The target was a RuvC-like resolvase from Appavirus, or possibly one domain of it: MSTSLGLDLSMTSTGVAAVTPRPRFGIVARVTRAIKSKPAPVAERTPNVRARRLGEIVREIERDVKSHRPDVAVVESPVPNRRMKSAMLLERGAIYWATLNMLDYYGIPIYECAPTQRALWATGNGSADKMSVAASMVAEHGIEFETDDECDAFVLALIGLSLLNPARDTLAHRQDVVAALAAQHKEITK

The starting design was an 88-residue minibinder: SFDYKEDIKELIEIMDEYNKAPDEKEKKVIYKQIEAILKRYVKEGKIDEKEVDKMIKEAEKQGKDPKNKKAAEELIKVLKIFKEKIKS

Folding the sequences together gives this model.
Amino acid sequence: MSTSLGLDLSMTSTGVAAVTPRPRFGIVARVTRAIKSKPAPVAERTPNVRARRLGEIVREIERDVKSHRPDVAVVESPVPNRRMKSAMLLERGAIYWATLNMLDYYGIPIYECAPTQRALWATGNGSADKMSVAASMVAEHGIEFETDDECDAFVLALIGLSLLNPARDTLAHRQDVVAALAAQHKEITK
Amino acid sequence: SFDYKEDIKELIEIMDEYNKAPDEKEKKVIYKQIEAILKRYVKEGKIDEKEVDKMIKEAEKQGKDPKNKKAAEELIKVLKIFKEKIKS
Repeated sequence: MSTSLGLDLSMTSTGVAAVTPRPRFGIVARVTRAIKSKPAPVAERTPNVRARRLGEIVREIERDVKSHRPDVAVVESPVPNRRMKSAMLLERGAIYWATLNMLDYYGIPIYECAPTQRALWATGNGSADKMSVAASMVAEHGIEFETDDECDAFVLALIGLSLLNPARDTLAHRQDVVAALAAQHKEITK
Repeated sequence: SFDYKEDIKELIEIMDEYNKAPDEKEKKVIYKQIEAILKRYVKEGKIDEKEVDKMIKEAEKQGKDPKNKKAAEELIKVLKIFKEKIKS
């Protein structure tokens, strides 16, 4: 029984979803949660405090990895924001690579999914807002999530199921996204 | 169409996963997924109140097997709650 892990990484609210296909009922979510983390007061943000905060988030994700033993992980790619401060950009990079390193340690195939690819897969519109994505998931799966981060992680996990079995997707826009992600693991031609 | 025997067998397997879940947060997620499956089947016209009664009877039948007993009992509770929801 295949399990896909979807991750929407954030220092303040990381979305996690683990999903499993069922023969008769399509998709069963095994985990959906948001890992919340508040930064310490500015005066208390020593390097050790910042390192511990990052490590705590990654360990929470690792708990789900150990519990559900996913066959694939789909991680949303960080997209630079021109207005983002350098320290915030460094933290986004730190959580991203620390998580990928942990997933690789467990031998889990990793796929990177752009936010526009996630929205395109879910709705047919790469510019779709979070409410449109959530509405699509309610319409298709009947699931309402407590947070947008959980919904995004759920979509990423569904993409992972399609990576494991491309025949699952019959819609062209979904097939296109899955094919683009699958290319990340193709052998380099000499 | 709905296949009571195979559908109930799979729902019992999902309820067994519910029982084995490591904490209450993950149990709640699995429970909500079962509700979503049932709501979708009602929306698609695959089941109605009478069909839920038949599902309960099939779950009772499969629950006679000792390895299914606990999961089947939990599924029957879920189905009874769901039946009351679709009446309104």

The site centred on the target's Arg22–Phe25 loop and the following strand, Ile27–Arg33, flanked by a helix bearing Arg63, Asp64 and His68 and by a loop around Gly142. The binder's first helix presented acidic residues to the target's Arg22 and Arg24, while its second lay against the strand. Both helices touched the target's Phe25. All structures and binding outcomes described here were computed, not measured. Each design was built from, and compared with, the working design, the best found up to that point.

The first design carried Leu11Glu, and its predicted affinity was lower. Leu11, in the first helix, had packed against the target's Phe25, and the variant could not be placed reliably. A carboxylate is probably a poor partner for that nonpolar ring.

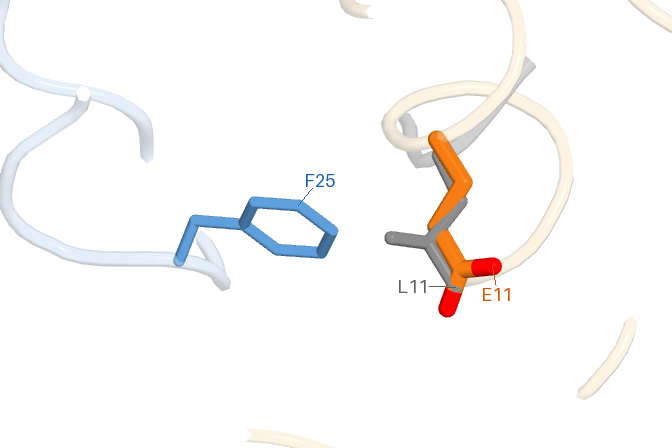
Leu11Glu beside the target's Phe25, with the old side chain gray, the new one orange and the target blue. These views use one predicted model apiece and draw its polar contacts as dashes; the text follows the consensus of the predictions, so the two can differ.

Glu6Lys, Val29Gly and Ile81Lys were together predicted to be damaging. Glu6 had touched the target's Arg24 and Val29 its Ala29, whereas Ile81, in the fourth helix, made no steady contact. Glycine removes a side chain and can weaken a helix, but with the binding mode uncertain, no single cause could be assigned.

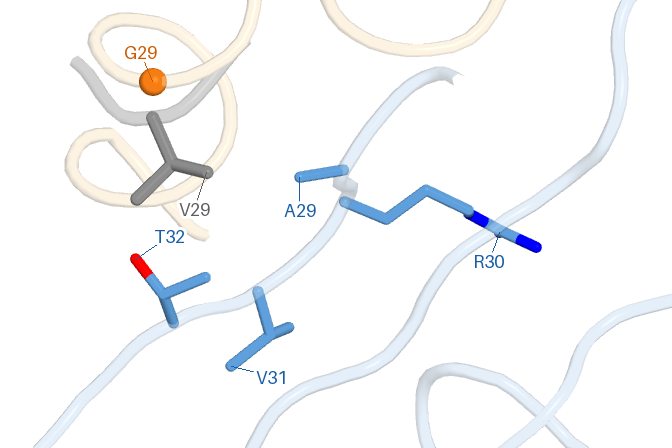
Val29Gly, overlaid on the earlier pose, with target residues Ala29 to Thr32.

With Glu6Arg and Glu10Lys, the predicted effect was strongly negative. Glu10 had formed a salt bridge with the target's Arg22 and a hydrogen bond to its Arg24 backbone. No clear pose emerged, perhaps because both substitutions brought positive charge to an arginine-rich loop.

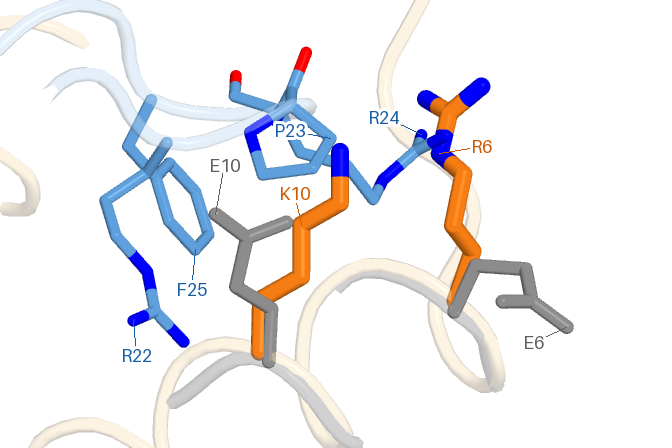
Glu10Lys and Glu6Arg, overlaid on the earlier pose, with target residues Arg22 to Phe25.

The design combining Asp23Asn and Glu26Arg ranked lower. Asp23, in a binder loop, had no steady partner, and Glu26 only grazed the target's Arg30, Val31 and His68. These sparse contacts did not explain why the variant lacked a dependable pose.

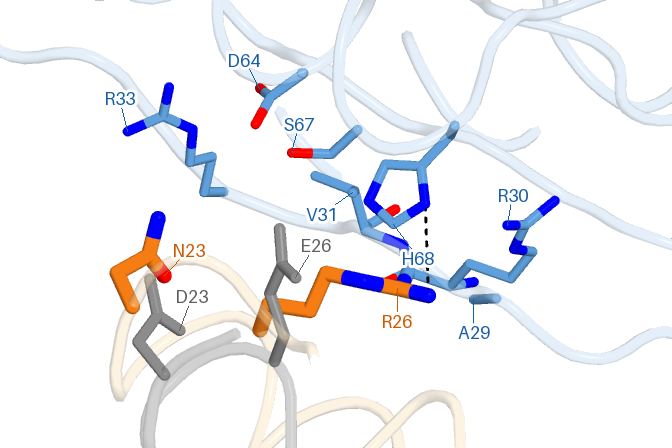
Glu26Arg and Asp23Asn near the target's Arg30, Val31, Asp64 and His68.

Glu10Asp with Tyr41Arg was predicted to be deleterious, and left the binder's placement unresolved. Aspartate kept the charge but may have been too short to reach the target's loop, while arginine replaced an aromatic ring that had rested on the target's Phe25.

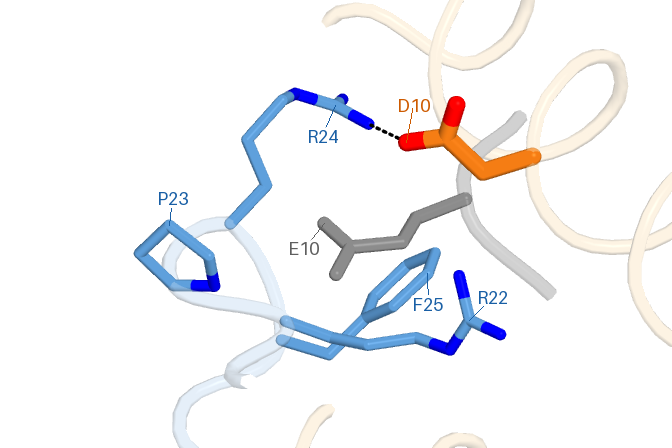
Glu10Asp beside target residues Arg22 to Phe25.

Predicted affinity was much lower with Glu6Tyr and Asp23Pro, and no reliable complex was obtained. Tyrosine put a bulky ring where glutamate had met the target's Arg24, and proline may have constrained the binder's loop between the helices.

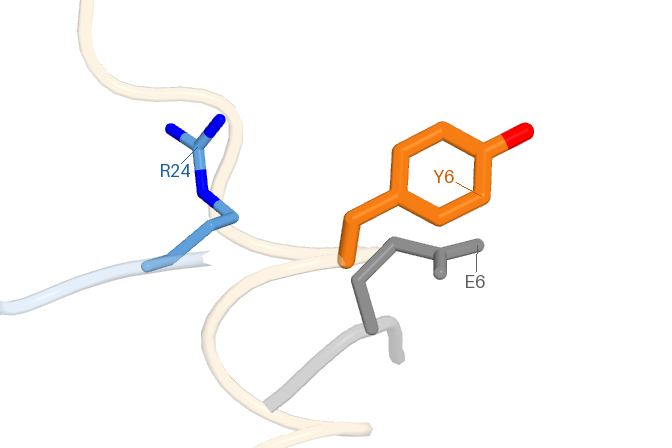
Glu6Tyr beside the target's Arg24.

Lys28Glu and Arg40Ser, both in the second helix, ranked far lower. Lys28 had no steady contact, but Arg40 had donated a hydrogen bond to the backbone of the target's Phe25. Serine probably could not span that distance, although the pose was too uncertain to tell.

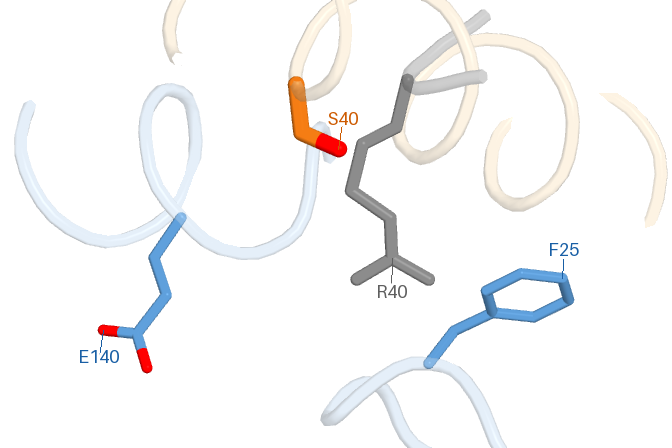
Arg40Ser with the target's Phe25 and Glu140.

Pairing Glu10Lys with Tyr41Arg was predicted to be severely damaging, again without a settled pose. The earlier design with Glu10Asp and Tyr41Arg, identical except at position 10, had suffered less. This suggested that the target's basic loop accommodated an acid there better than a lysine.

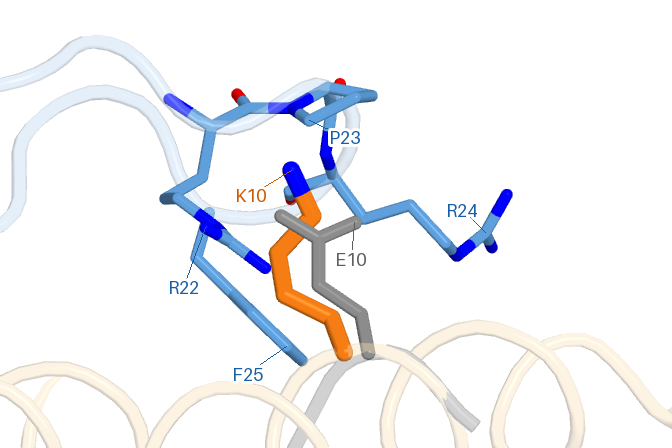
Glu10Lys, overlaid on the earlier pose, with target residues Arg22 to Phe25.

Lys25Tyr and Gln33Thr, in the second helix, gave higher predicted affinity and were carried into the working design. Where lysine had no steady partner, tyrosine packed against the target's Arg33 and hydrogen-bonded to its backbone at Thr32 and Arg33. Thr33 preserved glutamine's contact with the target's Val28 and its bond to the Ala29 backbone. The binder's Lys32 also reached the backbone of the target's Glu144. Tyrosine seemed the likelier contributor, but was not tested alone.

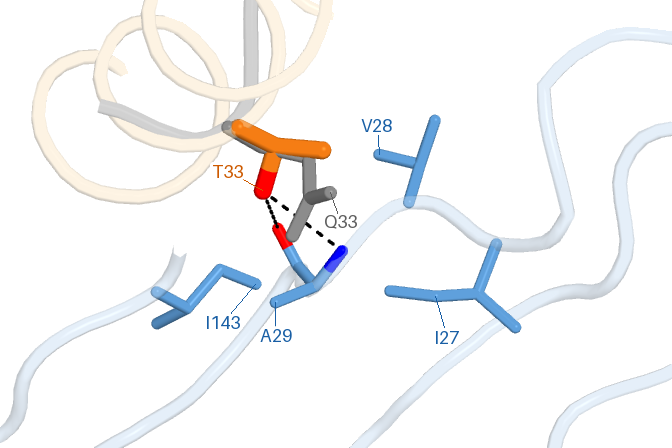
Gln33Thr with the target's Ile27, Val28, Ala29 and Ile143.

Glu17Leu alone was predicted to be beneficial, and was retained. This first-helix position gave up a salt bridge with the target's Arg22 and instead packed against its Met1. Nonpolar contact was apparently worth more here than an ion pair, particularly as the binder's Glu13 also engaged that arginine.

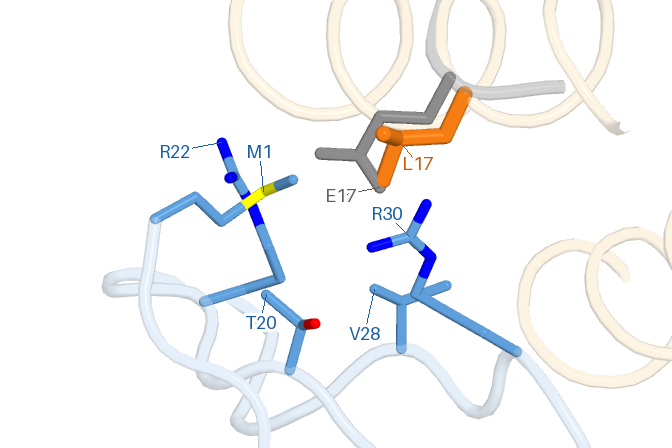
Glu17Leu among the target's Met1, Thr20, Arg22, Val28 and Arg30.

For Val29Ser and Tyr31Trp the predicted effect was positive, and both were kept. Valine had only packed along the target's strand, whereas serine hydrogen-bonded to its backbone at Ala29, Val31 and Thr32, and to the Thr32 side chain. A small hydroxyl group plausibly suited these exposed polar atoms. Neither ring at position 31 made steady contact. Meanwhile, the binder's Leu17 shifted from the target's Met1 to Val28, its Ile30 formed a backbone hydrogen bond with the target's Ala29, and its Tyr25 lost its bonds to the target's backbone.

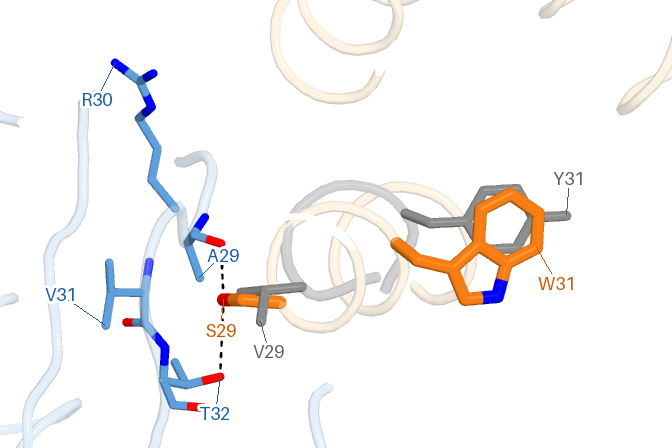
Val29Ser and Tyr31Trp with target residues Ala29 to Thr32.

A design with Asp3Glu, Asn19Val and Glu51Ile ranked higher and became the working design. Position 3 merely brushed the target's Arg24 before and after, and the other two, in the first and third helices, had no steady target contact. The interface did not account for the gain.

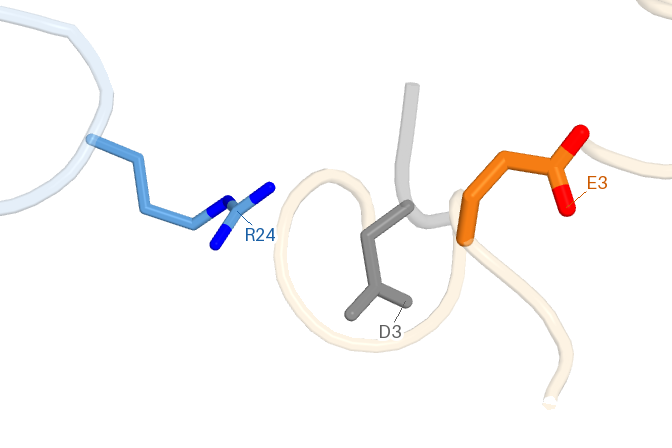
Asp3Glu near the target's Arg24.

Leu11Phe with the reversion Leu17Glu lowered predicted affinity sharply. Phe11 still touched the target's Phe25, while Glu17 exchanged packing on the target's Val28 and Arg30 for salt bridges with Arg22 and Arg30. The binder's Glu10 and Ser29 lost hydrogen bonds to the target's backbone. The result agreed with the earlier preference for leucine at position 17, though the larger ring at 11 may have contributed.

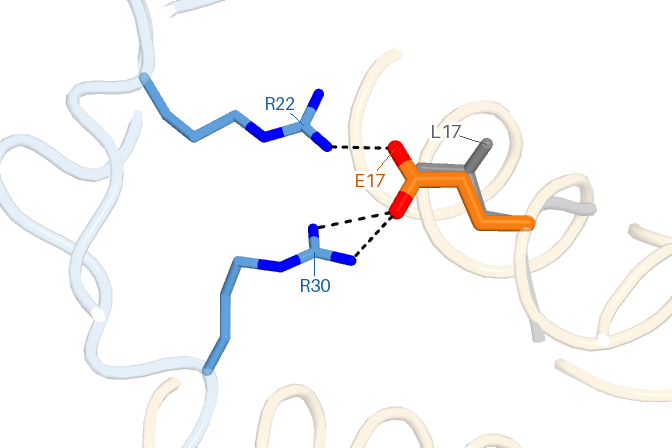
Leu17Glu with the target's Arg22 and Arg30, the old binder overlaid on the new pose.

Glu6Lys and Asp23Glu were predicted to be advantageous, and both were adopted. The longer Glu23 formed a salt bridge with the target's Arg63, where aspartate had no steady partner, and the binder's Tyr25 gained contact with the target's Asp64. Lys6 still lay against the target's Arg24 despite their like charges. The new bridge was the more plausible benefit, and lysine, earlier part of a lower-ranking design, may simply have been tolerated.

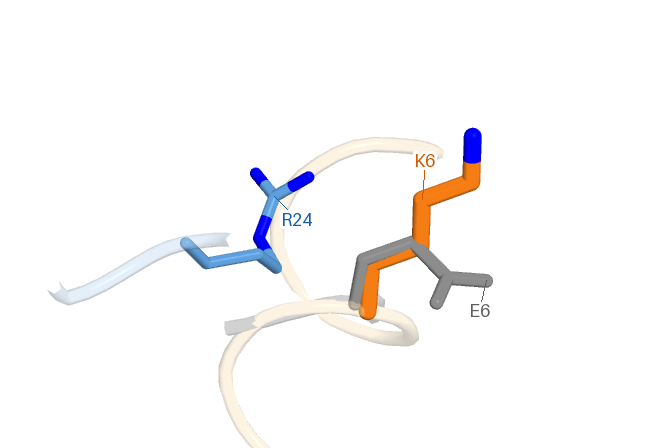
Glu6Lys beside the target's Arg24.

The design bearing Glu10Gln and Ile37Phe ranked far lower. Glutamine lost glutamate's hydrogen bonds to the target's backbone at Arg24 and Phe25, and bonded to Pro23 instead. Phe37, like isoleucine, touched the target's Phe25. A carboxylate may be better at accepting bonds from this loop, but crowding by the new ring could not be excluded.

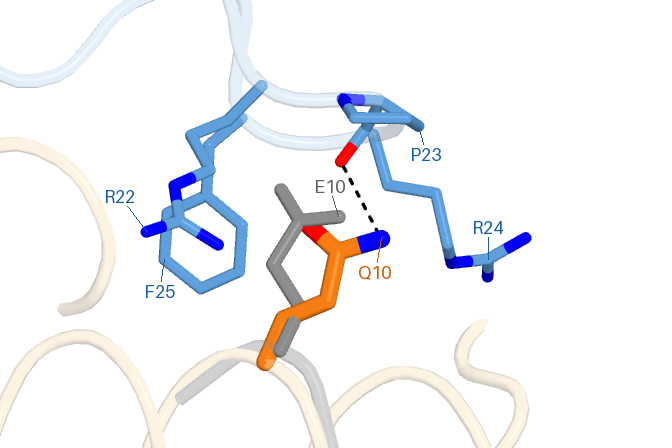
Glu10Gln with target residues Arg22 to Phe25.

Lys6Glu, Tyr25Lys and Ser29Leu had a strongly negative predicted effect. Glu6 remained against the target's Arg24, but Lys25 lost tyrosine's packing and its hydrogen bonds with the target's Arg33 and Asp64. Leu29 touched the strand without serine's hydrogen bonds. These losses probably outweighed any relief of repulsion at position 6.

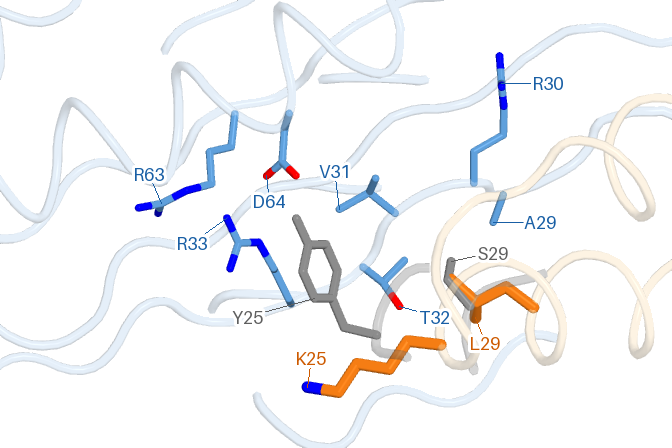
Ser29Leu and Tyr25Lys with the target's Ala29 to Arg33, Arg63 and Asp64.

The best design overall was the one completed by Glu6Lys and Asp23Glu, which also retained Asp3Glu, Glu17Leu, Asn19Val, Lys25Tyr, Val29Ser, Tyr31Trp, Gln33Thr and Glu51Ile. It ranked far higher than the starting design, and its interface was predicted with confidence.

Its sequence was: SFEYKKDIKELIEIMDLYVKAPEEYEKKSIWKTIEAILKRYVKEGKIDEKIVDKMIKEAEKQGKDPKNKKAAEELIKVLKIFKEKIKS

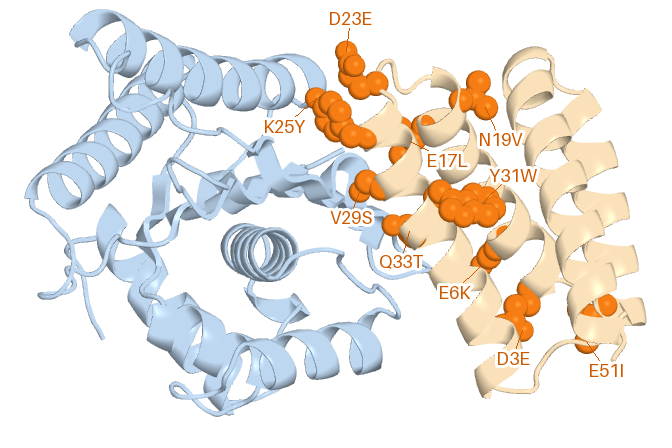
The final complex, with the target pale blue, the binder pale orange and the side chains that differ from the start as orange spheres.

Taken together, the predictions favored a binder that gripped both the target's loop and its strand. At the loop, they favored glutamate at binder position 10 for backbone hydrogen bonds, supported by Asp7 and Glu13 opposite the target's arginines. The binder's Leu11, Ile37 and Tyr41 supplied nonpolar surfaces around the target's Phe25. Along the strand, the preferred binder residues were a hydrophobic leucine at 17, an aromatic hydrogen-bonding tyrosine at 25 and a small polar serine at 29, with Thr33 bonding to the target's backbone and Glu23 reaching the target's Arg63.

The predictions disfavored an acid at binder position 11 or 17, replacement of Glu10, larger rings or arginine around the target's Phe25, and loss of the hydroxyl groups at binder positions 25 and 29. Only Leu11Glu and Glu17Leu were tested singly, so most of these preferences remained inferences from combined substitutions.